Researcher: The surface this nanobody covers is mostly beta strand, with a few neighbouring loops, on a KTSC domain-containing protein from Fusobacterium.

The target sequence, possibly a single domain, is: MDNIFLKNLDSELLKHLEYIPDKNILVVTFQNNNEYLYENVTSEIFETLKTAKSNPLYEYSYGKCFHRLIRSFPDVYIFHKIG

The starting nanobody is: QVQLQESGGGLVAAGGSLRLSCAASGNTSSIWRMGWYRQAPGKERELVASIIRGGGTDYADSVKGRFTISRDNAKNTVYLAMASLKPEDTAVYYCAAKELIILDGPPRGVKVNNYWGQGTQVTVSS

Co-folded model of the target and the binder:
């Protein structure tokens, strides 16, 4: 499966996303240019994040969606600072 | 394993333009970010611009609107188009590449390797 890229997101927190579906890995570039890799991000979780701007449950926000789905569960979504 | 070769530096008058090129060779399959850093005399090396494999770009505030990074995936080459150059842009410009290696297994290992070019001098005269 091909990697999925979202770039220059309309978000105060997130700048770029790269999803690696074969490995369940999400690579995040934040607006401050810090970079993190998150493990165990299933395609369902990524699809929810990808469509956050159309989802009232996350107030139409990539940042709130990311925080509530992934960042709030660091024992599930193991993360590595990569840059 | 990855070699970077810069070109395009030189002397240019303020307000002028220059285009830097950086060709990557060797095992480039795991490179996920390439970019340009610069170092002026007596200063620390700073990020100028970078581009990820999917085309997302990042710029230092001091160069936004004047510099453009781009990538030719077929040639494994990144370019830095520099316009409206100012004397404060004078520096040695370094091409950089980040390799991301993800090791299988629980727990998964992550290895980041950074590669640097030799640098190219850019001098902007007033």
């Amino acid at each position: 499966m091909d990697n999925i890229f979202l770039k220059n997101l309309d978000s105060e927190l997130l700048k770029h996303l790269e999803y690696i579906p074969d490995k369940n890995i999400l690579v995040v570039t934040f607006q401050n240019n810090n970079e993190y890799l998150y493990e165990n991000v299933t395609s369902e979780i990524f699809e929810t994040l990808k469509t956050a701007k159309s989802n009232p449950l996350y107030e139409y926000s990539y940042g709130k969606c990311f925080h509530r789905l992934i960042r709030s569960f660091p024992d599930v979504y193991i993360f590595h600072k990569i840059g | 394993q990855v070699q970077l070769q810069e070109s395009g530096g030189g002397l240019v008058a303020a307000g002028g333009s220059l285009r830097l090129s950086c060709a990557a060779s060797g095992n480039t399959s795991s490179i996920w970010r390439m970019g340009w850093y610069r170092q002026a005399p007596g200063k620390e090396r700073e990020l100028v611009a970078s581009i990820i494999r999917g085309g997302g770009t990042d710029y230092a505030d001091s160069v936004k609107g004047r510099f453009t990074i781009s990538r030719d995936n077929a040639k494994n080459t990144v370019y830095l188009a520099m316009a409206s150059l100012k004397p404060e842009d004078t520096a040695v410009y370094y091409c950089a590449a980040k390799e991301l290696i993800i090791l299988d297994g629980p727990p998964r290992g992550v290895k980041v390797n950074n590669y640097w070019g030799q640098g190219t001098q850019v001098t902007v005269s007033s």

What holds them together?

Modeller: Every structure and outcome here is a computed prediction, with no experiment behind it. Numbering is sequential along each chain, not an antibody scheme, and residues are the binder's unless I call them the target's. CDR3 lies over target Ile25, Leu37 and Ile82, CDR1 meets target Glu35, and CDR2 reaches target Phe5, Lys15 and His16.

Researcher: Do Trp32 to His and Arg108 to Ala together make a better or worse binder?

Modeller: A better one, as predicted, so this becomes the working design. In CDR1, Trp32 packs on target Glu35 and Ile82, whereas the smaller, polar His hydrogen-bonds to that glutamate. In CDR3, Arg108's contacts with target Lys23, Ile25 and Glu39 give way to a backbone hydrogen bond from Ala to target Glu39. Lys98 gains a hydrogen bond to target Ile82's backbone, and Arg33 stops packing on target Glu35. Neither change can be credited alone.

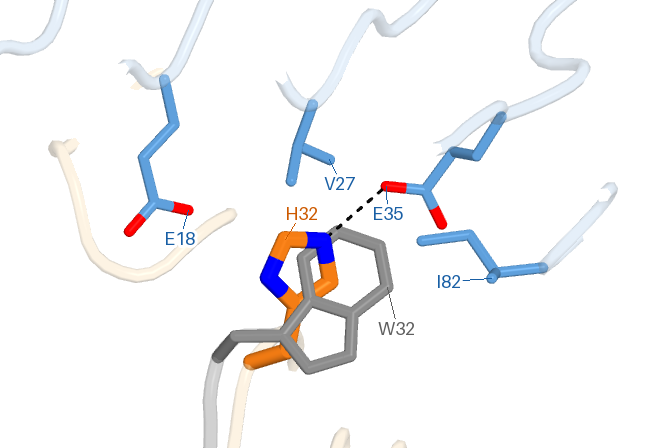
Trp32 to His near target Glu35 and Ile82, with the old side chain gray, the new one orange and target residues blue. Dashes in these pictures mark polar contacts in a single prediction; the text goes by what most predictions agree on, which may be fewer bonds.

Researcher: Does Val112 to Pro in CDR3 strengthen the hold on the target?

Modeller: No, predicted binding is much weaker. Both residues pack on target Ile82, so contacts don't explain it. Proline may restrict the backbone unfavorably.

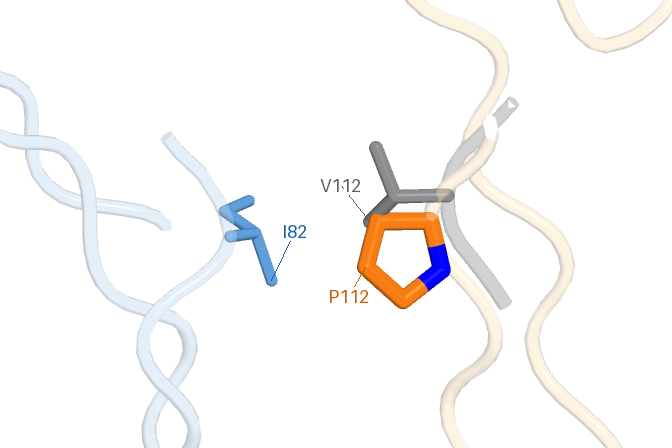
Val112 to Pro beside target Ile82.

Researcher: Is the Asp104 to Gly variant better than the working design?

Modeller: Yes, it is predicted to be better, and is carried forward. Asp104 forms a salt bridge with target Lys23, while Gly has no steady contact. Perhaps backbone freedom in CDR3 is worth more here than that charge pair.

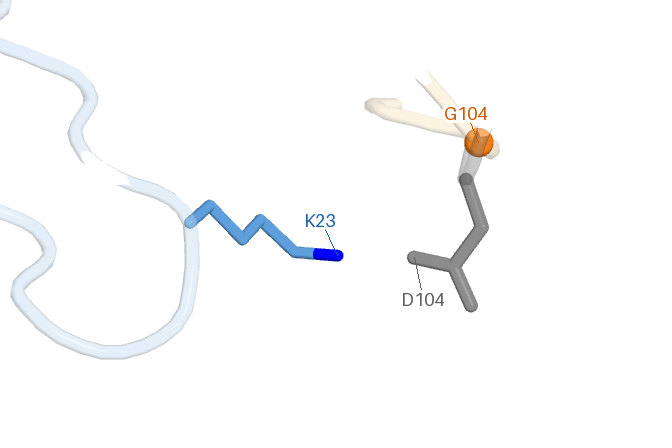
Asp104 to Gly near target Lys23.

Researcher: Does Gly54 to Tyr in CDR2 strengthen or weaken the complex?

Modeller: It greatly weakens the modelled complex. Gly54 only grazes target Phe5 and Lys7, and with Tyr no reliable pose emerges. The turn may not accommodate a large ring.

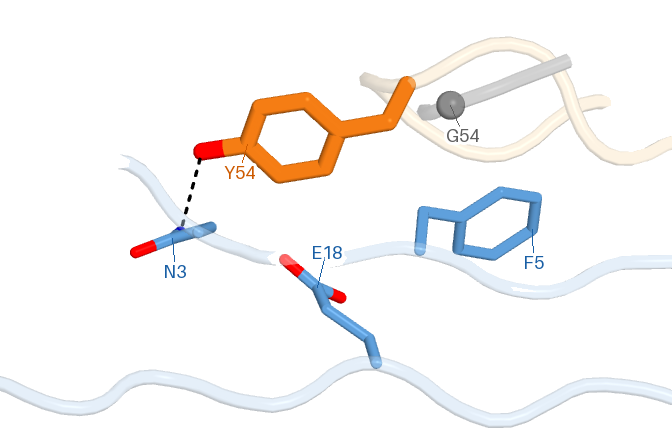
Gly54 to Tyr near target Asn3, Phe5 and Glu18.

Researcher: Better or worse with Thr57 to Asn and Asp58 to Tyr?

Modeller: Far worse, by prediction. Position 57 stays in faint contact with the target. Asp58's salt bridge to target Lys15 and hydrogen bond to target His16 are replaced by Tyr packing on target Asn33. Losing the charge is a plausible cause, though the changes come together.

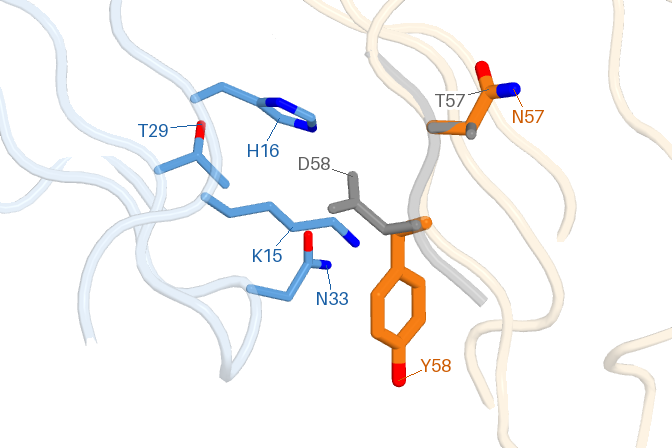
Thr57 to Asn and Asp58 to Tyr near target Lys15, His16 and Asn33.

Researcher: Does Leu103 to Tyr in CDR3 tighten binding?

Modeller: Yes, predicted binding strengthens, and Tyr103 joins the working design. Neither residue touches the target steadily, and Ile102 stops packing on target Lys23, so the contacts leave the gain unexplained.

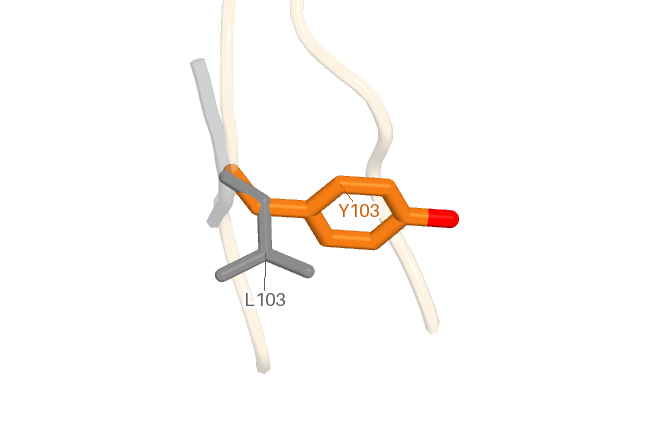
Leu103 to Tyr, with no target residue close enough to draw.

Researcher: Does the Pro106 to Gly variant beat the working design?

Modeller: No, it is expected to bind far more poorly. Pro106 brushes target Glu39, Asn40 and Ile78, and Gly only the first. Ile102 regains target Lys23, but Pro107 comes off target Ile78 and Ala108 loses its bond to target Glu39. The rigid ring probably positions its CDR3 neighbours.

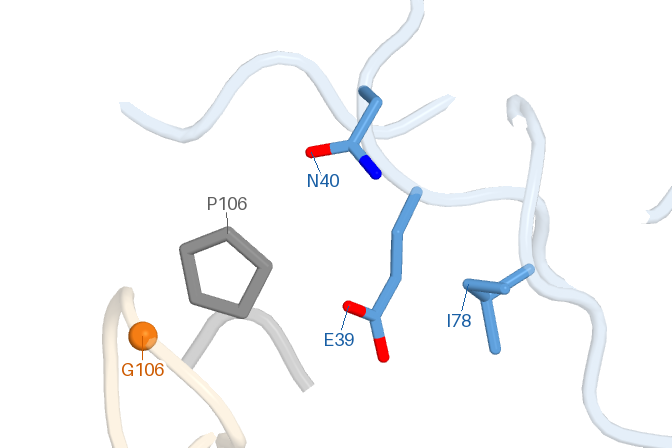
Pro106 to Gly near target Glu39, Asn40 and Ile78.

Researcher: Is the complex stronger or weaker with Pro107 to Glu?

Modeller: Much weaker in the prediction, with no dependable pose. Pro107 packs on target Ile78, and a flexible, charged side chain is probably a poor substitute against that hydrophobic residue.

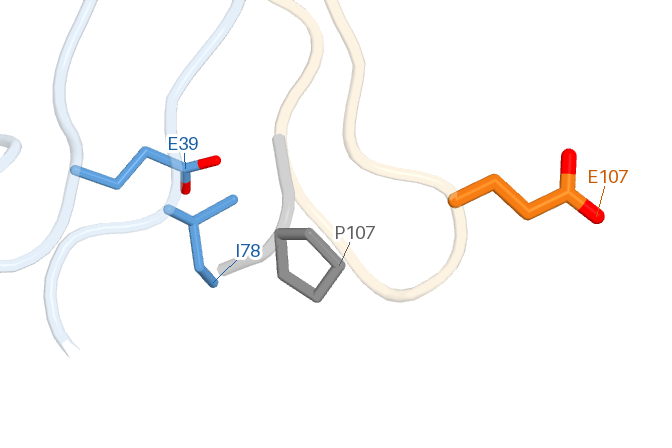
Pro107 to Glu, laid onto the earlier design's pose, near target Glu39 and Ile78.

Researcher: Does Pro107 to Arg give a better or worse binder?

Modeller: A far worse predicted binder. Arg loses the packing on target Ile78, and Ala108's hydrogen bond goes too. New contacts from His32 to target Glu18 and Ile102 to target Lys23 don't compensate. Both charges fare badly, suggesting that proline's shape matters.

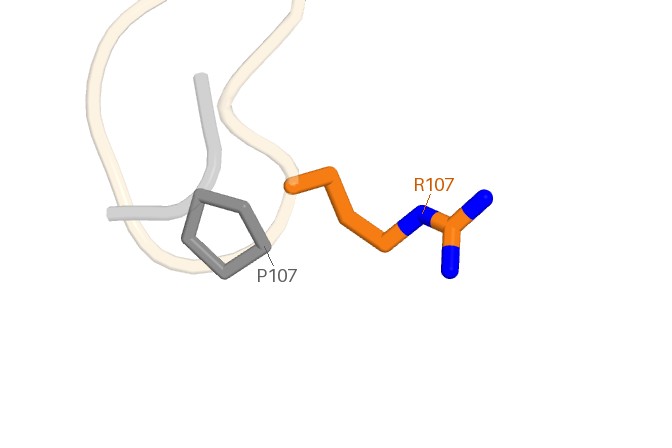
Pro107 to Arg, with the old binder laid onto the new pose and no target residue close enough to draw.

Researcher: Do Gly56 to Lys and Pro106 to Lys strengthen the hold?

Modeller: No, modelled binding drops sharply. Gly56 skims target Lys7 and His16, and Pro106 lies lightly by target Glu39, but with two lysines the pose is uncertain. Crowding in CDR2 or the lost proline could be responsible.

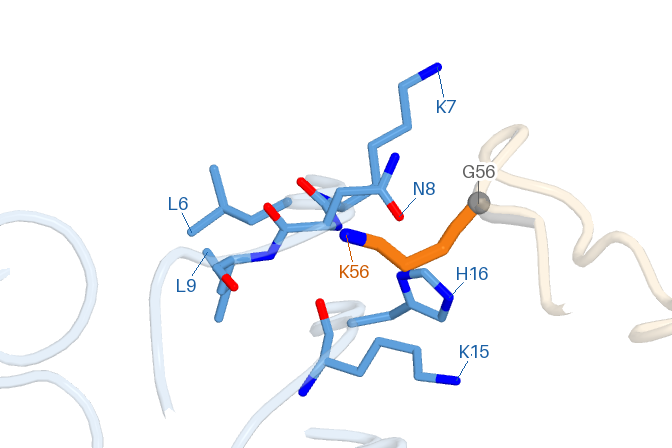
Gly56 to Lys, laid onto the earlier design's pose, near target Lys7, Lys15 and His16.

Researcher: Is Pro106 to Thr an improvement on the working design?

Modeller: No, it is predicted to be much poorer. Thr gives up proline's light contacts, and Pro107 again leaves target Ile78 while Ile102 picks up target Lys23. Branching apparently cannot replace the ring.

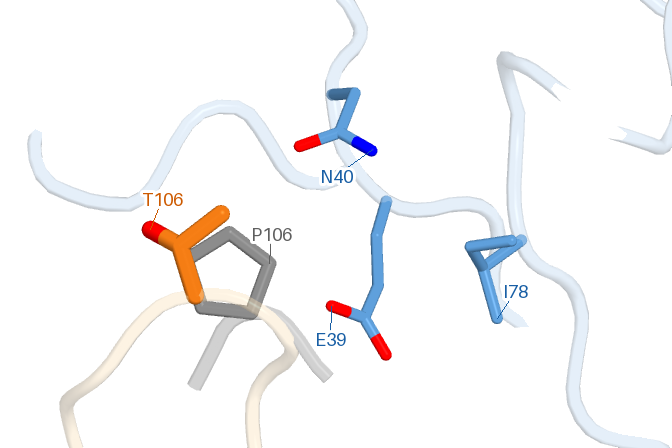
Pro106 to Thr near target Glu39, Asn40 and Ile78.

Researcher: Does Pro106 to Glu strengthen or weaken the complex?

Modeller: It weakens the computed complex greatly. Glu finds no steady partner, and Pro107's packing is lost. Repulsion from target Glu39 is possible, but neutral replacements also suffer, which points to loop shape.

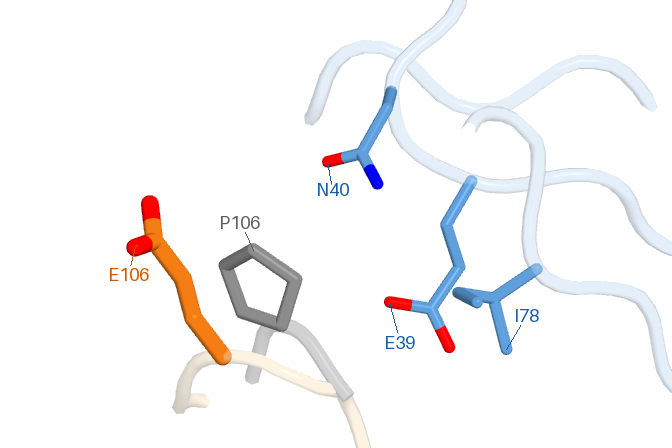
Pro106 to Glu near target Glu39, Asn40 and Ile78.

Researcher: Is the binder better or worse with Ile102 to Gln?

Modeller: Far worse, the prediction says. Ile102 packs on target Ile25 and Leu37, and Gln yields no trustworthy pose. A polar amide likely suits that greasy patch badly.

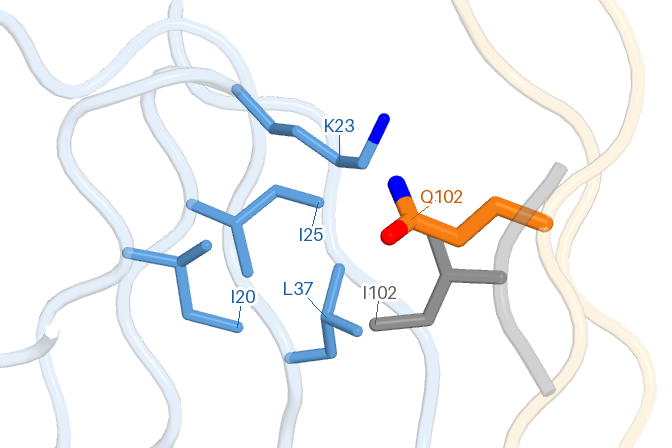
Ile102 to Gln near target Ile20, Ile25 and Leu37.

Researcher: Does Asp58 to Gln strengthen binding?

Modeller: No, expected binding is much weaker. Gln packs on target Lys15 and Asn33 but loses Asp's salt bridge and hydrogen bond, and a backbone bond from Thr57 to target His16 doesn't make up for them. As with Tyr, the missing negative charge seems the likely cost.

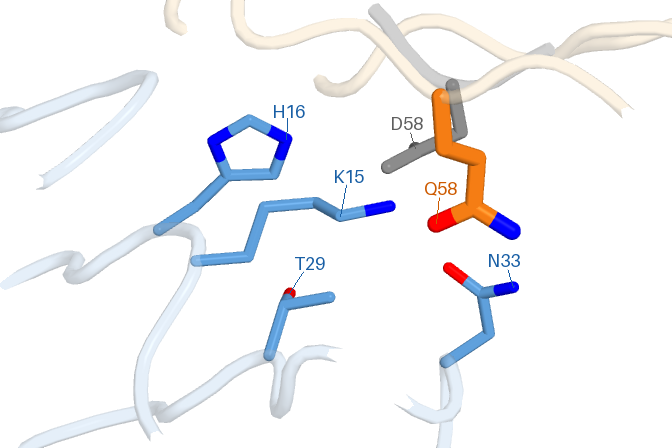
Asp58 to Gln near target Lys15, His16 and Asn33.

Researcher: Does the variant with Ser30 to Gly and His32 to Tyr outdo the working design?

Modeller: No, it is a poorer predicted binder. Position 30 has no steady contact either way. Tyr32 keeps the hydrogen bond to target Glu35 and adds packing there and on target Ile82, but Lys98 loses its bond to the latter's backbone. That bond is also absent with Trp32, so larger rings may interfere, though Gly30 could contribute.

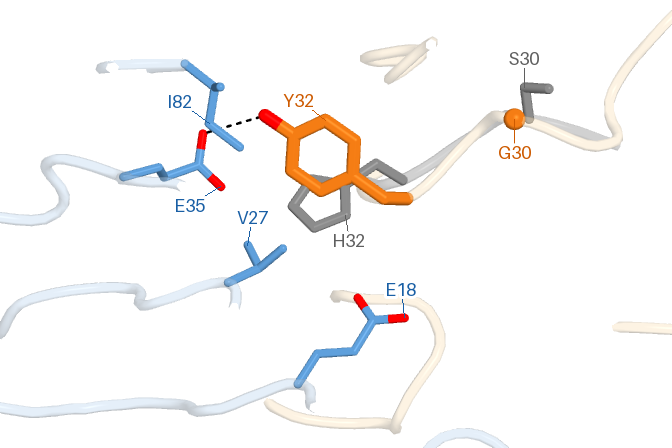
Ser30 to Gly and His32 to Tyr, with target Glu35 and Ile82.

Researcher: Does Gly55 to Ser make the complex stronger or weaker?

Modeller: Much weaker, as modelled. Gly grazes target Lys7, and Ser also grazes target Phe5. Ile52 shifts from target His16 to Phe5, which Arg53 no longer packs on. Even a small side chain seems to rearrange this turn.

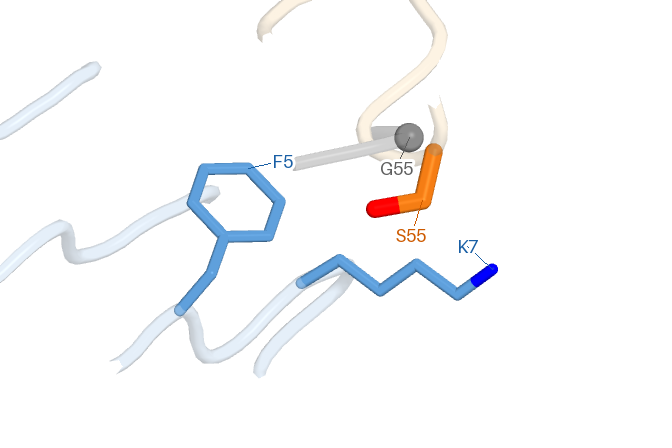
Gly55 to Ser near target Phe5 and Lys7.

Researcher: Do Thr57 to Val and Pro106 to Val help or hurt?

Modeller: They hurt predicted binding badly. Position 57 stays just within reach of target Asn8 and His16. Val106 brushes only target Asn40, and Pro107 leaves target Ile78. That resembles the single changes at 106, so Val57 need not be the cause.

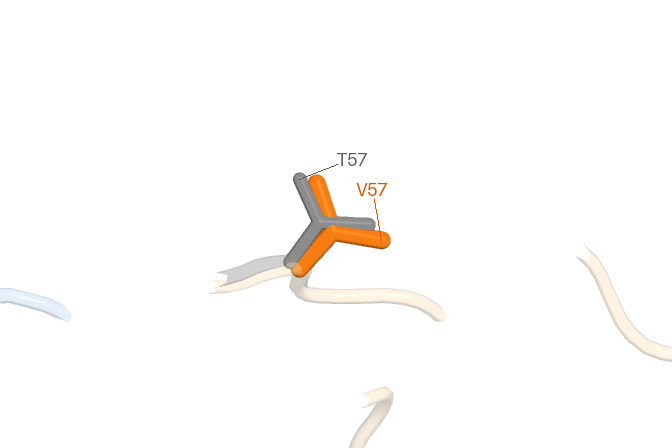
Thr57 to Val, with no target residue close enough to draw.

Researcher: Do Gly105 to Arg and Ala108 to Glu strengthen the hold?

Modeller: No, computed binding falls steeply. Arg105, like Gly, only skims target Glu39, and Glu108 loses Ala's backbone bond to it. Pro106 gains packing on target Glu39 and His80, and Ile102 on target Lys23, but Pro107 leaves target Ile78 and Val110 leaves target His80. Either change might be displacing the loop.

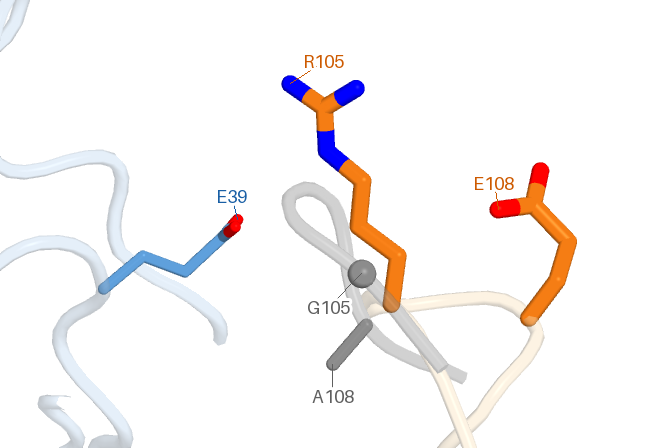
Gly105 to Arg and Ala108 to Glu near target Glu39, with the old binder laid onto the new pose.

Researcher: Is the Gly56 to Ala variant better than the working design?

Modeller: No, it is predicted to be poorer. Ala packs on target Lys7 and His16, which Gly only skims, so the added contact brings no gain. The backbone here may prefer glycine.

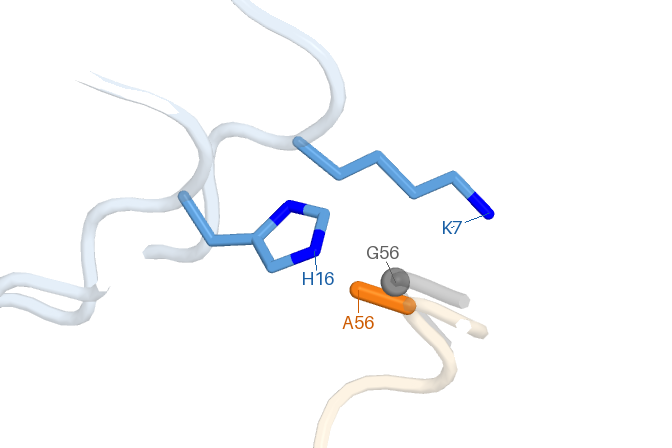
Gly56 to Ala near target Lys7 and His16.

Researcher: Which design is best overall?

Modeller: The one carrying Trp32 to His, Leu103 to Tyr, Asp104 to Gly and Arg108 to Ala. It is predicted to bind far better than the start, with a confidently modelled interface.

Its sequence is: QVQLQESGGGLVAAGGSLRLSCAASGNTSSIHRMGWYRQAPGKERELVASIIRGGGTDYADSVKGRFTISRDNAKNTVYLAMASLKPEDTAVYYCAAKELIIYGGPPAGVKVNNYWGQGTQVTVSS

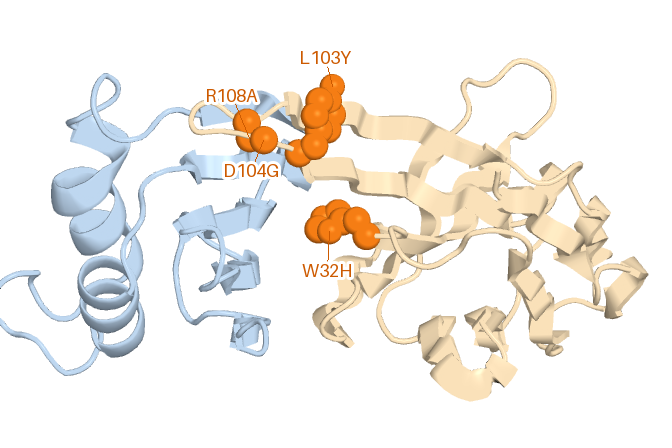
The final complex, with the target pale blue, the binder pale orange and side chains that differ from the start as orange spheres.

Researcher: What does this target want from a binder?

Modeller: The predictions favor hydrophobic CDR3 side chains on its hydrophobic residues: Ile102 on target Ile25 and Leu37, Val110 on target Leu37 and His80, Leu100 and Val112 on target Ile82, and Pro107 on target Ile78. Pro106 appears to shape that loop, alongside Tyr103, Gly104 and a small Ala108 whose backbone bonds to target Glu39.

Around that patch they favor matched charges. Asp58 meets target Lys15 and His16, Arg53 pairs with target Glu18, and Arg33 and Lys98 pair with target Glu35, which His32 also hydrogen-bonds. Of these, only positions 32 and 58 are varied.

They argue against replacing either proline at 106 and 107, adding side chains to the glycines at 54 to 56, removing the charge at 58, or putting a polar residue at 102 or proline at 112. Extra contact alone is no guide, since against this target the predictions seem to reward loop shape as much as the residues that touch.